Sequence changes in an antibody Fv against a NIL domain-containing protein

The target was a NIL domain-containing protein; the sequence shown may be one domain of it. The binder was an antibody Fv, and residues are numbered sequentially along each chain as shown, not by an antibody scheme.

Target sequence: MRYEIRVEGHLSEALIEVFPELDHVTVPGQTLLFGYVVDEAHLYGLLARCQSLGLRILEMRQVPE

Starting design, heavy and light chains: VH: QVQLVQSGAEVKKPGSSVKVSCKASGGTFSSRVFSWVRQAPGQGLEWMGWIYSTEGTTNYAQKFQGRVIITADESSNTAYMELNSLKSEDTAVYYCAKKSFYLNSSGRPINVDGLAIWGQGTMVTVSS VL: DIVLTQTPLSLPVSLGDQASISCRSSQSPVDSNGVNSVHWYLQKPGQSPKLLIYKVSKRFSGVPDRFSGSGSGTDFTLKISRVEAEDLGVYFCSQYQEYDRYTFGAGTKLELK

Predicted starting complex, target first:
């Protein structure tokens, strides 16, 4: 399943490397992380990484294949 | 393997527009970002912009801002690059390219952050 | 925008030589955000570019171990330990900047003496 996570701010390359399974794009004031999520444990692990890094999640959604 | 197949070569007059297509097929571990890069004869590579096809978000190189329009059709997994007000210096091969993902030894997808997948290129010639 | 300066622009070699290609980024290391997504491509005559090295030093799938990348800050290097005929062509470095925009160096042509 594909997911998109929108976070506030521009993530440094070091922070982006915490999400090696995701692609990203940077827009004014935000970073979008997106890619395949293999199961619910993977999804919750992504959210836990965001929380542990202090990232402010603005939106998370499942996107079409 | 993901493949990118581009539309055929075009000959255009100055002042006109060109729209090049790039269809992605195969593979499940490719980026939803299409990048466009051109190369004038005997010259280096010049990044033009990208589109995140899922959301339609674009980013254009400053040189092309105002002349380039990049779009995508998510249902057909196809991106388009339109370049307007063509001049003779726009004669080039136009490539689309994408990042890819590979499975590591543990079976987890890893983003290859470089442009790993390239189309075959589309020659656009602008002449009177 | 970031400017990538490649040196040399032309590198004549004999087969079996070591080769070294430099890529220097104009962005200062004052901001640690700027410089660790440097990639290297080879374009052989009549072909699309092919990714060799990504994220400074990681070899792309199928790239022989005679290719290595290194560097930090603003200075990056691609090395070929023993040049083979299939390695001839033009080498480009690339880097992205704010908003994931890409820049390419002007290229280094690796050619026989």
């Amino acid at each position: 399943m594909r997911y998109e996570i929108r976070v506030e701010g521009h993530l440094s390359e070091a922070l982006i490397e915490v999400f090696p399974e995701l692609d990203h794009v940077t827009v004014p004031g935000q970073t979008l992380l997106f890619g395949y999520v293999v199961d619910e444990a993977h999804l919750y692990g992504l959210l836990a990484r965001c929380q542990s890094l202090g990232l402010r999640i603005l939106e998370m959604r499942q996107v079409p294949e | 393997q993901v493949q990118l197949v581009q539309s055929g070569a075009e000959v255009k007059k100055p002042g006109s527009s060109v729209k090049v297509s790039c269809k992605a097929s195969g593979g499940t571990f490719s980026s939803r970002v299409f990048s466009w890069v051109r190369q004038a004869p005997g010259q280096g590579l010049e990044w033009m912009g990208w589109i995140y096809s899922t959301e339609g978000t674009t980013n254009y190189a400053q040189k092309f801002q105002g002349r380039v329009i990049i779009t995508a059709d998510e249902s057909s997994n196809t991106a388009y690059m339109e370049l307007n007000s063509l001049k003779s210096e726009d004669t080039a091969v136009y490539y689309c390219a994408k990042k890819s993902f590979y499975l590591n030894s543990s079976g987890r997808p890893i983003n290859v952050d470089g442009l790993a997948i390239w189309g075959q290129g589309t020659m656009v010639t602008v002449s009177s | 925008d970031i400017v990538l300066t490649q040196t040399p622009l032309s590198l004549p070699v004999s087969l079996g030589d070591q080769a070294s290609i430099s890529c220097r980024s104009s962005q200062s290391p004052v901001d640690s955000n700027g410089v660790n997504s440097v990639h290297w491509y080879l374009q052989k005559p009549g072909q699309s570019p092919k990714l060799l090295i990504y994220k400074v030093s990681k070899r792309f799938s199928g790239v022989p171990d005679r290719f290595s990348g290194s560097g930090s800050g603003t200075d990056f290097t691609l090395k070929i330990s023993r040049v083979e005929a299939e390695d001839l062509g033009v080498y480009f470095c690339s880097q992205y900047q704010e908003y994931d925009r890409y820049t390419f160096g002007a290229g280094t042509k690796l050619e026989l003496k």

All structures here were computed, and whether a mutation raised, lowered or preserved binding was likewise judged by computation, not by measurement.

The first trial was the light-chain mutation Y99Q, in CDR-L3. In the starting design, light-chain Tyr99 packed against His10 and Thr26 of the target. Against the working design, the Y99Q variant was predicted to lose heavily on affinity, and the starting design was kept. No reliable placement of the variant on the target was obtained, so contacts for Gln99 cannot be described. A likely reason is that glutamine, polar and without an aromatic ring, could not replace the packing surface of tyrosine.

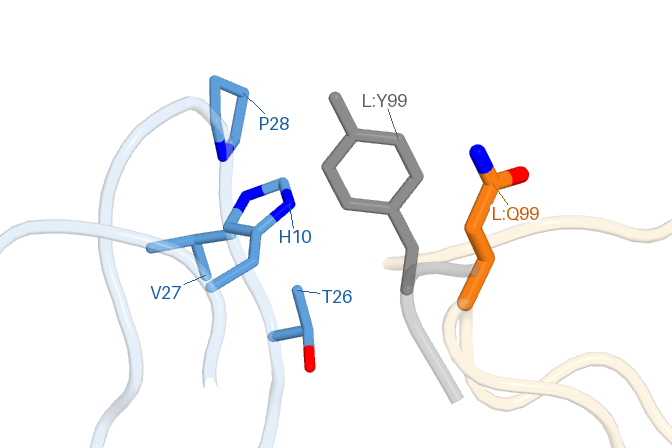
Close-up of light-chain Y99Q with target residues His10, Thr26, Val27 and Pro28; the old side chain is gray, the new one orange and the target's residues blue. The close-ups each come from a single predicted structure, whose polar contacts are dashed; the discussion ignores those that don't recur across predictions.

The second trial was the heavy-chain mutation T57G, in CDR-H2. Heavy-chain Thr57 sat at the edge of the interface, making only slight contact with target Val27. The interface with the target after T57G was predicted to be far less stable, and Thr57 stayed in the working design. The model did not settle on a dependable bound arrangement. Glycine has no side chain to offer Val27, and its flexibility may have loosened the loop, but so faint an original contact does not by itself explain so large a predicted loss.

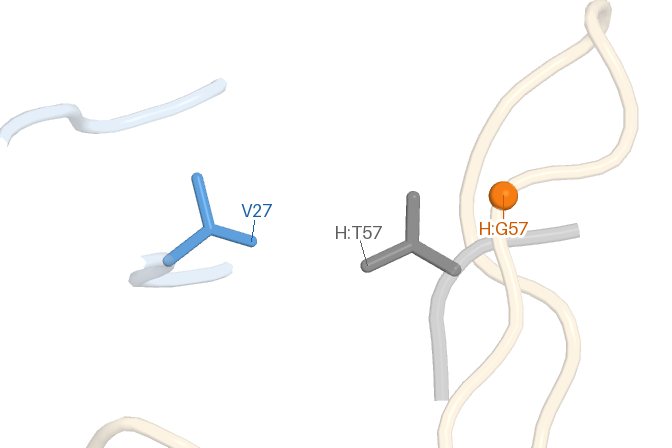
Close-up of heavy-chain T57G with target residue Val27.

The third trial was the light-chain mutation K55M, in CDR-L2. Light-chain Lys55 lay near target Glu17 and touched it only lightly. Next to the working design, the K55M variant was predicted to bind the target much worse, so the mutation was not carried forward. Its bound structure could not be predicted with confidence. Methionine is close to lysine in length but uncharged, so the loss of a positive charge near an acidic residue is a plausible contributor.

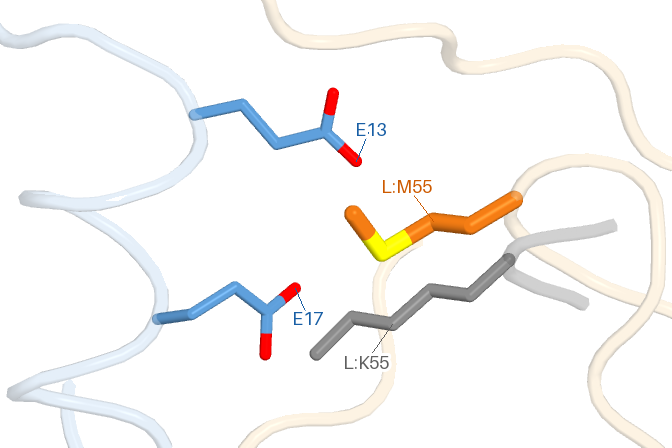
Close-up of light-chain K55M with target residues Glu13 and Glu17.

The fourth trial was K55I, at the same light-chain position. The starting point was again Lys55, with its light contact to target Glu17. Binding to the target was predicted to be strongly diminished by K55I, and Lys55 was retained. Once more the computed complex was too uncertain to read contacts from. Isoleucine, like methionine, is hydrophobic and uncharged, which fits the same inference about lost positive charge, although the weak original contact leaves the size of the effect largely unexplained.

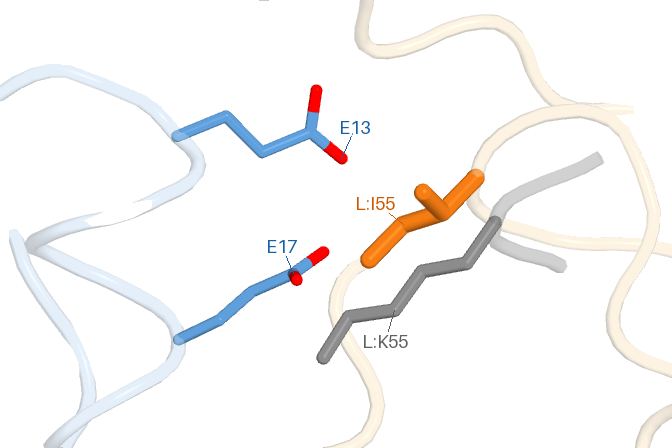
Close-up of light-chain K55I with target residues Glu13 and Glu17.

The fifth trial was the heavy-chain mutation R32Y, in CDR-H1. Heavy-chain Arg32 packed against target Arg2 despite the like charges, and its side chain hydrogen-bonded to the backbone of target Glu65. For R32Y, the model expected binding to fall plainly, and the working design kept Arg32. The position of the variant on the target was not resolved reliably. Tyrosine is large and can hydrogen-bond, but it lacks the long, charged side chain of arginine, and the bond to Glu65 may not have been recovered.

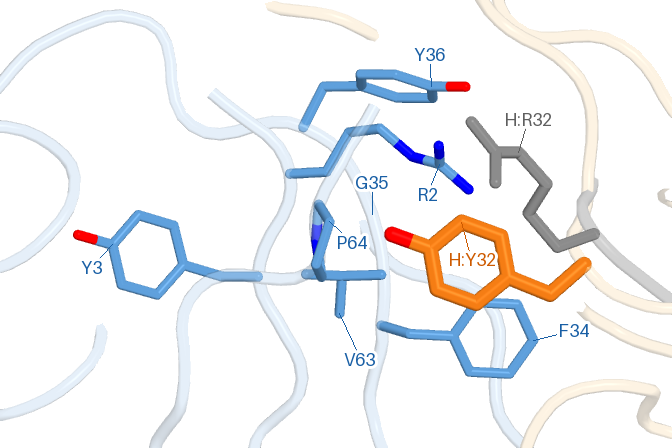
Close-up of heavy-chain R32Y with target residues Arg2, Tyr3, Phe34, Gly35, Tyr36, Val63 and Pro64.

The sixth trial was the heavy-chain mutation E55D, in CDR-H2. Heavy-chain Glu55 formed a salt bridge with target Arg6 while lying close to the like-charged target Glu4. Against the working design, the E55D variant was predicted to lose on affinity by a wide margin, and Glu55 remained. No trustworthy interface was predicted for it. Aspartate carries the same charge on a shorter side chain, so reduced reach toward the target's arginine is the likeliest simple explanation.

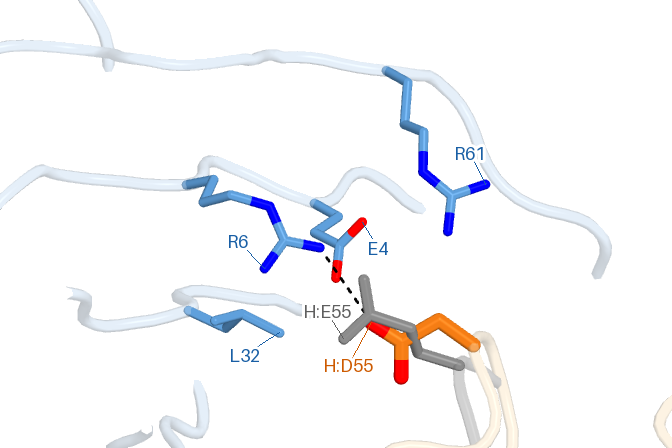
Close-up of heavy-chain E55D with target residues Glu4, Arg6, Leu32 and Arg61.

The seventh trial was the heavy-chain mutation S30G, in CDR-H1. Heavy-chain Ser30 met the target through its backbone, which hydrogen-bonded to Arg2. The interface with the target after S30G was predicted to be about as stable as before, and the working design was left unchanged. The backbone hydrogen bond to Arg2 survived. Elsewhere, the backbone of heavy-chain Thr28 also bonded to Arg2, and heavy-chain Arg108 packed on target Val38 and formed a salt bridge with target Asp39. Since the serine side chain had made no listed contact, its removal plausibly cost little.

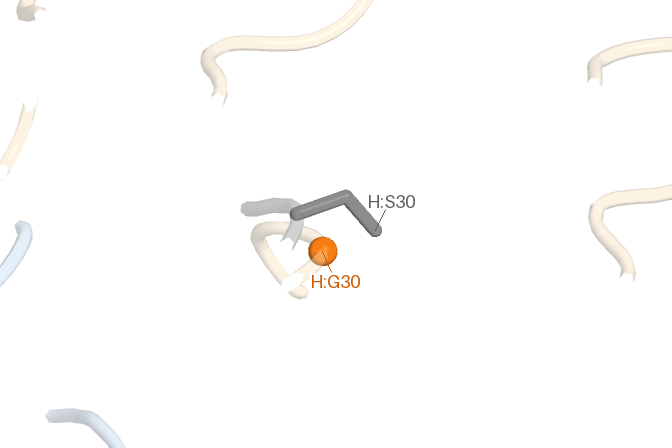
Close-up of heavy-chain S30G, with no target residue near enough to be drawn.

The eighth trial returned to heavy-chain position 32 with R32T. As before, Arg32 packed on target Arg2 and its side chain hydrogen-bonded to the backbone of Glu65. Next to the working design, the R32T variant was predicted to bind the target much worse, and Arg32 was kept. The model gave no clear view of how the variant would sit. Threonine is uncharged and much shorter than arginine, so it probably could not span the same distance; the bulkier tyrosine at this position had carried a smaller predicted penalty.

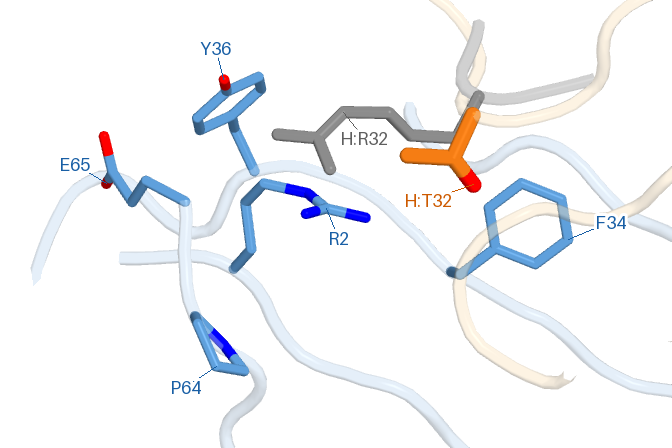
Close-up of heavy-chain R32T with target residues Arg2, Phe34, Tyr36, Pro64 and Glu65.

The ninth trial was the heavy-chain mutation T57I, in CDR-H2. Thr57 still made only its slight contact with target Val27. Binding to the target was predicted to be enhanced by T57I, and Ile57 entered the working design. The new side chain packed against Val27, and heavy-chain Thr28 gained packing on target Tyr36. The likely reason is that isoleucine, larger and more hydrophobic than threonine, better suited the nonpolar valine.

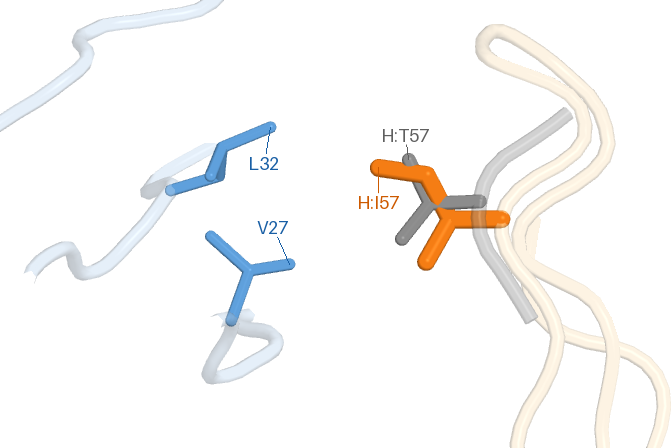
Close-up of heavy-chain T57I with target residues Val27 and Leu32.

The tenth trial was the heavy-chain mutation E55R, made with Ile57 in place. In this working design, Glu55 packed on target Glu4, with like charges close together, and formed a salt bridge with target Arg61. For E55R, the model expected binding to hold at about the same level, so Glu55 was retained. Arg55 packed on Glu4 and formed salt bridges with target Glu4 and Glu59, but now lay near the like-charged Arg6 and Arg61. The backbone of heavy-chain Thr28 also gained a hydrogen bond to target Arg2, and heavy-chain Asn111 packed on target Leu22. This patch of the target carries both charges, so a long side chain of either sign could plausibly find a partner, at the price of some repulsion.

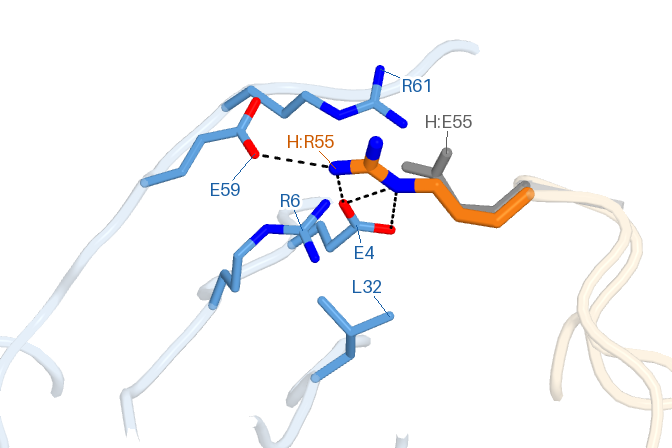
Close-up of heavy-chain E55R with target residues Glu4, Arg6, Leu32, Glu59 and Arg61.

The eleventh trial was the heavy-chain mutation K99L, in CDR-H3. Heavy-chain Lys99 formed a salt bridge with target Asp23. Against the working design, the K99L variant was predicted to lose very heavily on affinity, and Lys99 stayed. The model could not place the variant dependably. Leucine is hydrophobic and uncharged, so it could not form the salt bridge and would probably have left Asp23 without that partner.

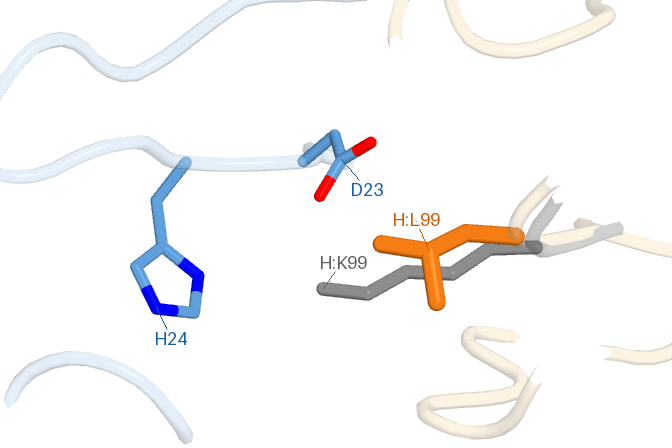
Close-up of heavy-chain K99L, with the variant laid onto the earlier design's pose, and target residues Asp23 and His24.

The twelfth trial was the heavy-chain mutation F29Y, in CDR-H1. Heavy-chain Phe29 packed against target Tyr36. The interface with the target after F29Y was predicted to be more stable, and Tyr29 joined Ile57 in the working design. Tyr29 kept the packing on Tyr36. Around it, the backbone of heavy-chain Ser30 gained a hydrogen bond to Tyr36, heavy-chain Phe101 packed on Tyr36 and Lys99 packed on Asp23, while Thr28 lost its packing on Tyr36. Tyrosine preserves the aromatic ring and adds a polar hydroxyl, but no hydrogen bond from that group was seen, so the gain may owe more to the neighboring shifts.

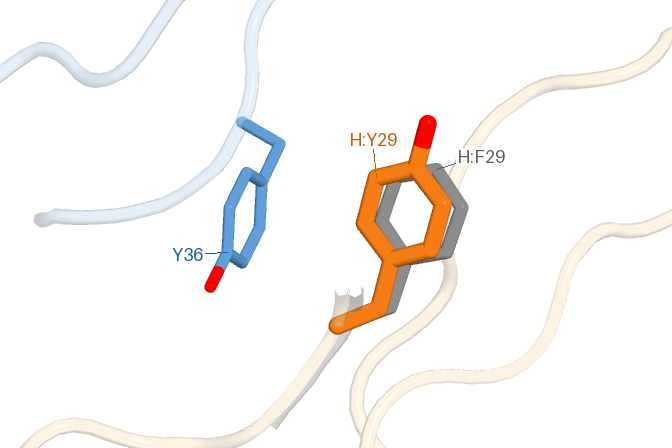
Close-up of heavy-chain F29Y with target residue Tyr36.

The thirteenth trial was the heavy-chain mutation Y52V, in CDR-H2. Heavy-chain Tyr52 hydrogen-bonded to target Glu4 and packed across Glu4, Val25, Leu32 and Phe34. Next to the working design, the Y52V variant was predicted to bind the target far worse, and Tyr52 was kept. A credible bound structure did not emerge. Valine is hydrophobic but small, with neither a ring to cover this surface nor a hydroxyl to bond with Glu4, which plausibly accounts for the loss.

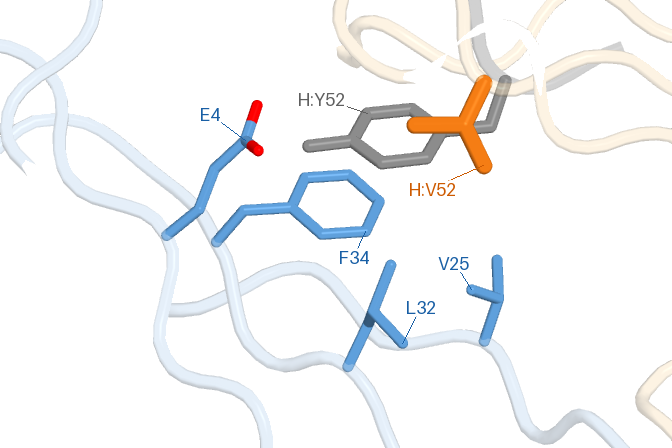
Close-up of heavy-chain Y52V with target residues Glu4, Val25, Leu32 and Phe34.

The fourteenth trial revisited light-chain position 99, in CDR-L3, with Y99R. In this working design, Tyr99 packed on target Thr26. Binding to the target was predicted to be plainly diminished by Y99R, and the tyrosine was retained. Arg99 made no lasting contact with the target. Heavy-chain Arg32 gained a side-chain hydrogen bond to the backbone of target Pro64, and Glu55 gained a salt bridge with Arg6, but heavy-chain Thr54 lost a hydrogen bond to Arg2 and heavy-chain Glu74 lost a salt bridge with the same residue. As with glutamine, the missing aromatic ring is a reasonable explanation for the lost local packing.

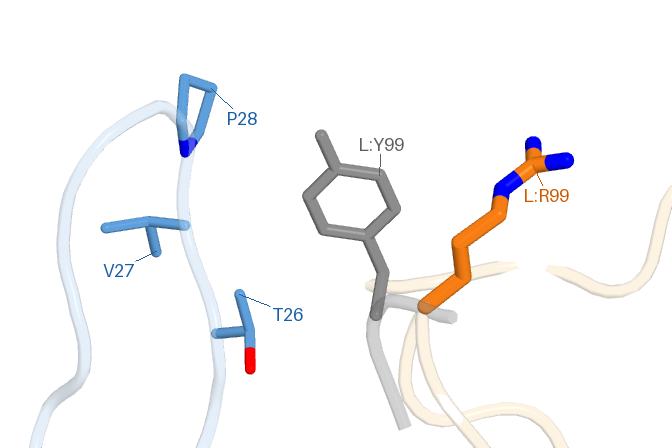
Close-up of light-chain Y99R with target residues Thr26, Val27 and Pro28.

The fifteenth trial was the heavy-chain mutation N111V, in CDR-H3. Heavy-chain Asn111 shared a backbone-to-backbone hydrogen bond with target Pro20, hydrogen-bonded through its side chain to the backbone of Leu22, and packed on Leu22 and Asp23. For N111V, the model expected binding to rise, and Val111 was carried forward. The backbone bond to Pro20 and the packing on Leu22 and Asp23 remained, while the side-chain hydrogen bond disappeared. Heavy-chain Arg108 gained a salt bridge with target Glu21; Thr28 lost its backbone bond to Tyr36, and Phe101 its packing on Leu22. Hydrophobic valine plausibly suited Leu22 well enough to offset the lost bond, with the new salt bridge perhaps contributing.

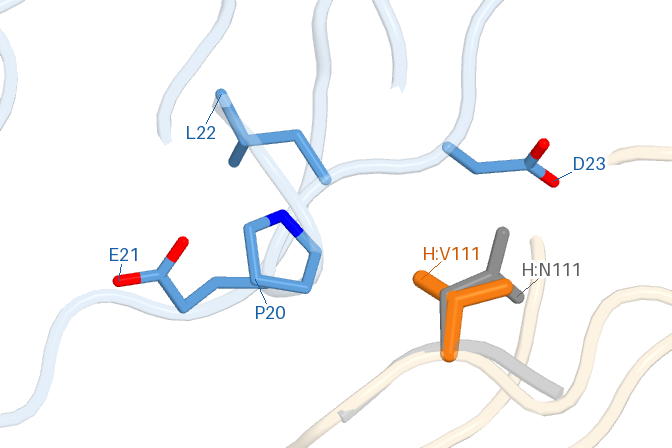
Close-up of heavy-chain N111V with target residues Pro20, Glu21, Leu22 and Asp23.

The best design overall carried three heavy-chain mutations, F29Y, T57I and N111V, and was predicted to bind far better than the starting design.

Final design, heavy and light chains: VH: QVQLVQSGAEVKKPGSSVKVSCKASGGTYSSRVFSWVRQAPGQGLEWMGWIYSTEGITNYAQKFQGRVIITADESSNTAYMELNSLKSEDTAVYYCAKKSFYLNSSGRPIVVDGLAIWGQGTMVTVSS VL: DIVLTQTPLSLPVSLGDQASISCRSSQSPVDSNGVNSVHWYLQKPGQSPKLLIYKVSKRFSGVPDRFSGSGSGTDFTLKISRVEAEDLGVYFCSQYQEYDRYTFGAGTKLELK

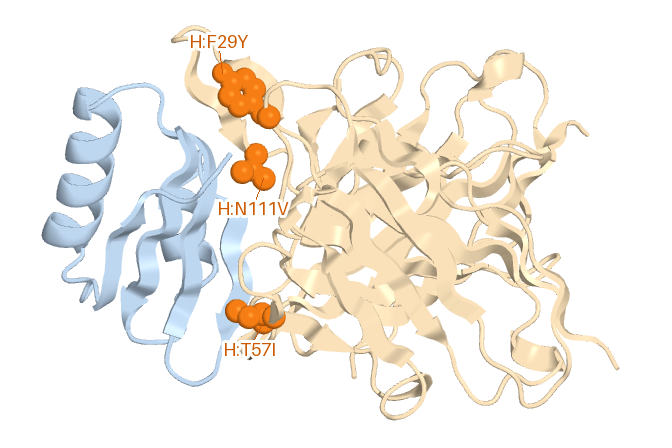
The whole final complex, with the target in pale blue, the binder in pale orange and the side chains that differ from the start shown as orange spheres.

The predictions favored a binder that works mainly through its heavy chain and matches a target surface of mixed character. At heavy-chain position 52 they favored a tyrosine, which covered Val25, Leu32 and Phe34 and hydrogen-bonded to Glu4; small valine was strongly disfavored. Position 57 favored a hydrophobic side chain against Val27, with isoleucine above threonine and glycine far below. Position 29 favored an aromatic ring on Tyr36, with tyrosine ahead of phenylalanine for reasons the contacts only partly show. Position 111 tolerated the loss of a side-chain hydrogen bond when valine was placed beside Leu22 and the backbone bond to Pro20 was kept.

Charge mattered where it had a partner. Lysine at heavy-chain position 99 suited Asp23, and leucine did not replace it. Position 55 favored length: glutamate and arginine were predicted to be about equal, while the shorter aspartate was much worse. Arginine was preferred at position 32 over tyrosine and, more strongly, over threonine, even though it lay near the target's Arg2. At position 30, where the contact came from the backbone, glycine was as acceptable as serine.

On the light chain, Lys55 was preferred to methionine and isoleucine near Glu17, though its contact was too slight to explain the full effect. Tyr99 was preferred to glutamine and arginine, but its packing was not among the main contacts of the final design, so its role there is less certain. Light-chain Asp100, which was never varied, hydrogen-bonded to His24 and Thr26 in both the starting and final designs. Overall, the predictions advise against shortening side chains that reach charged partners, removing aromatic rings from the packed surface, or replacing lysines near the target's acidic residues with hydrophobic side chains.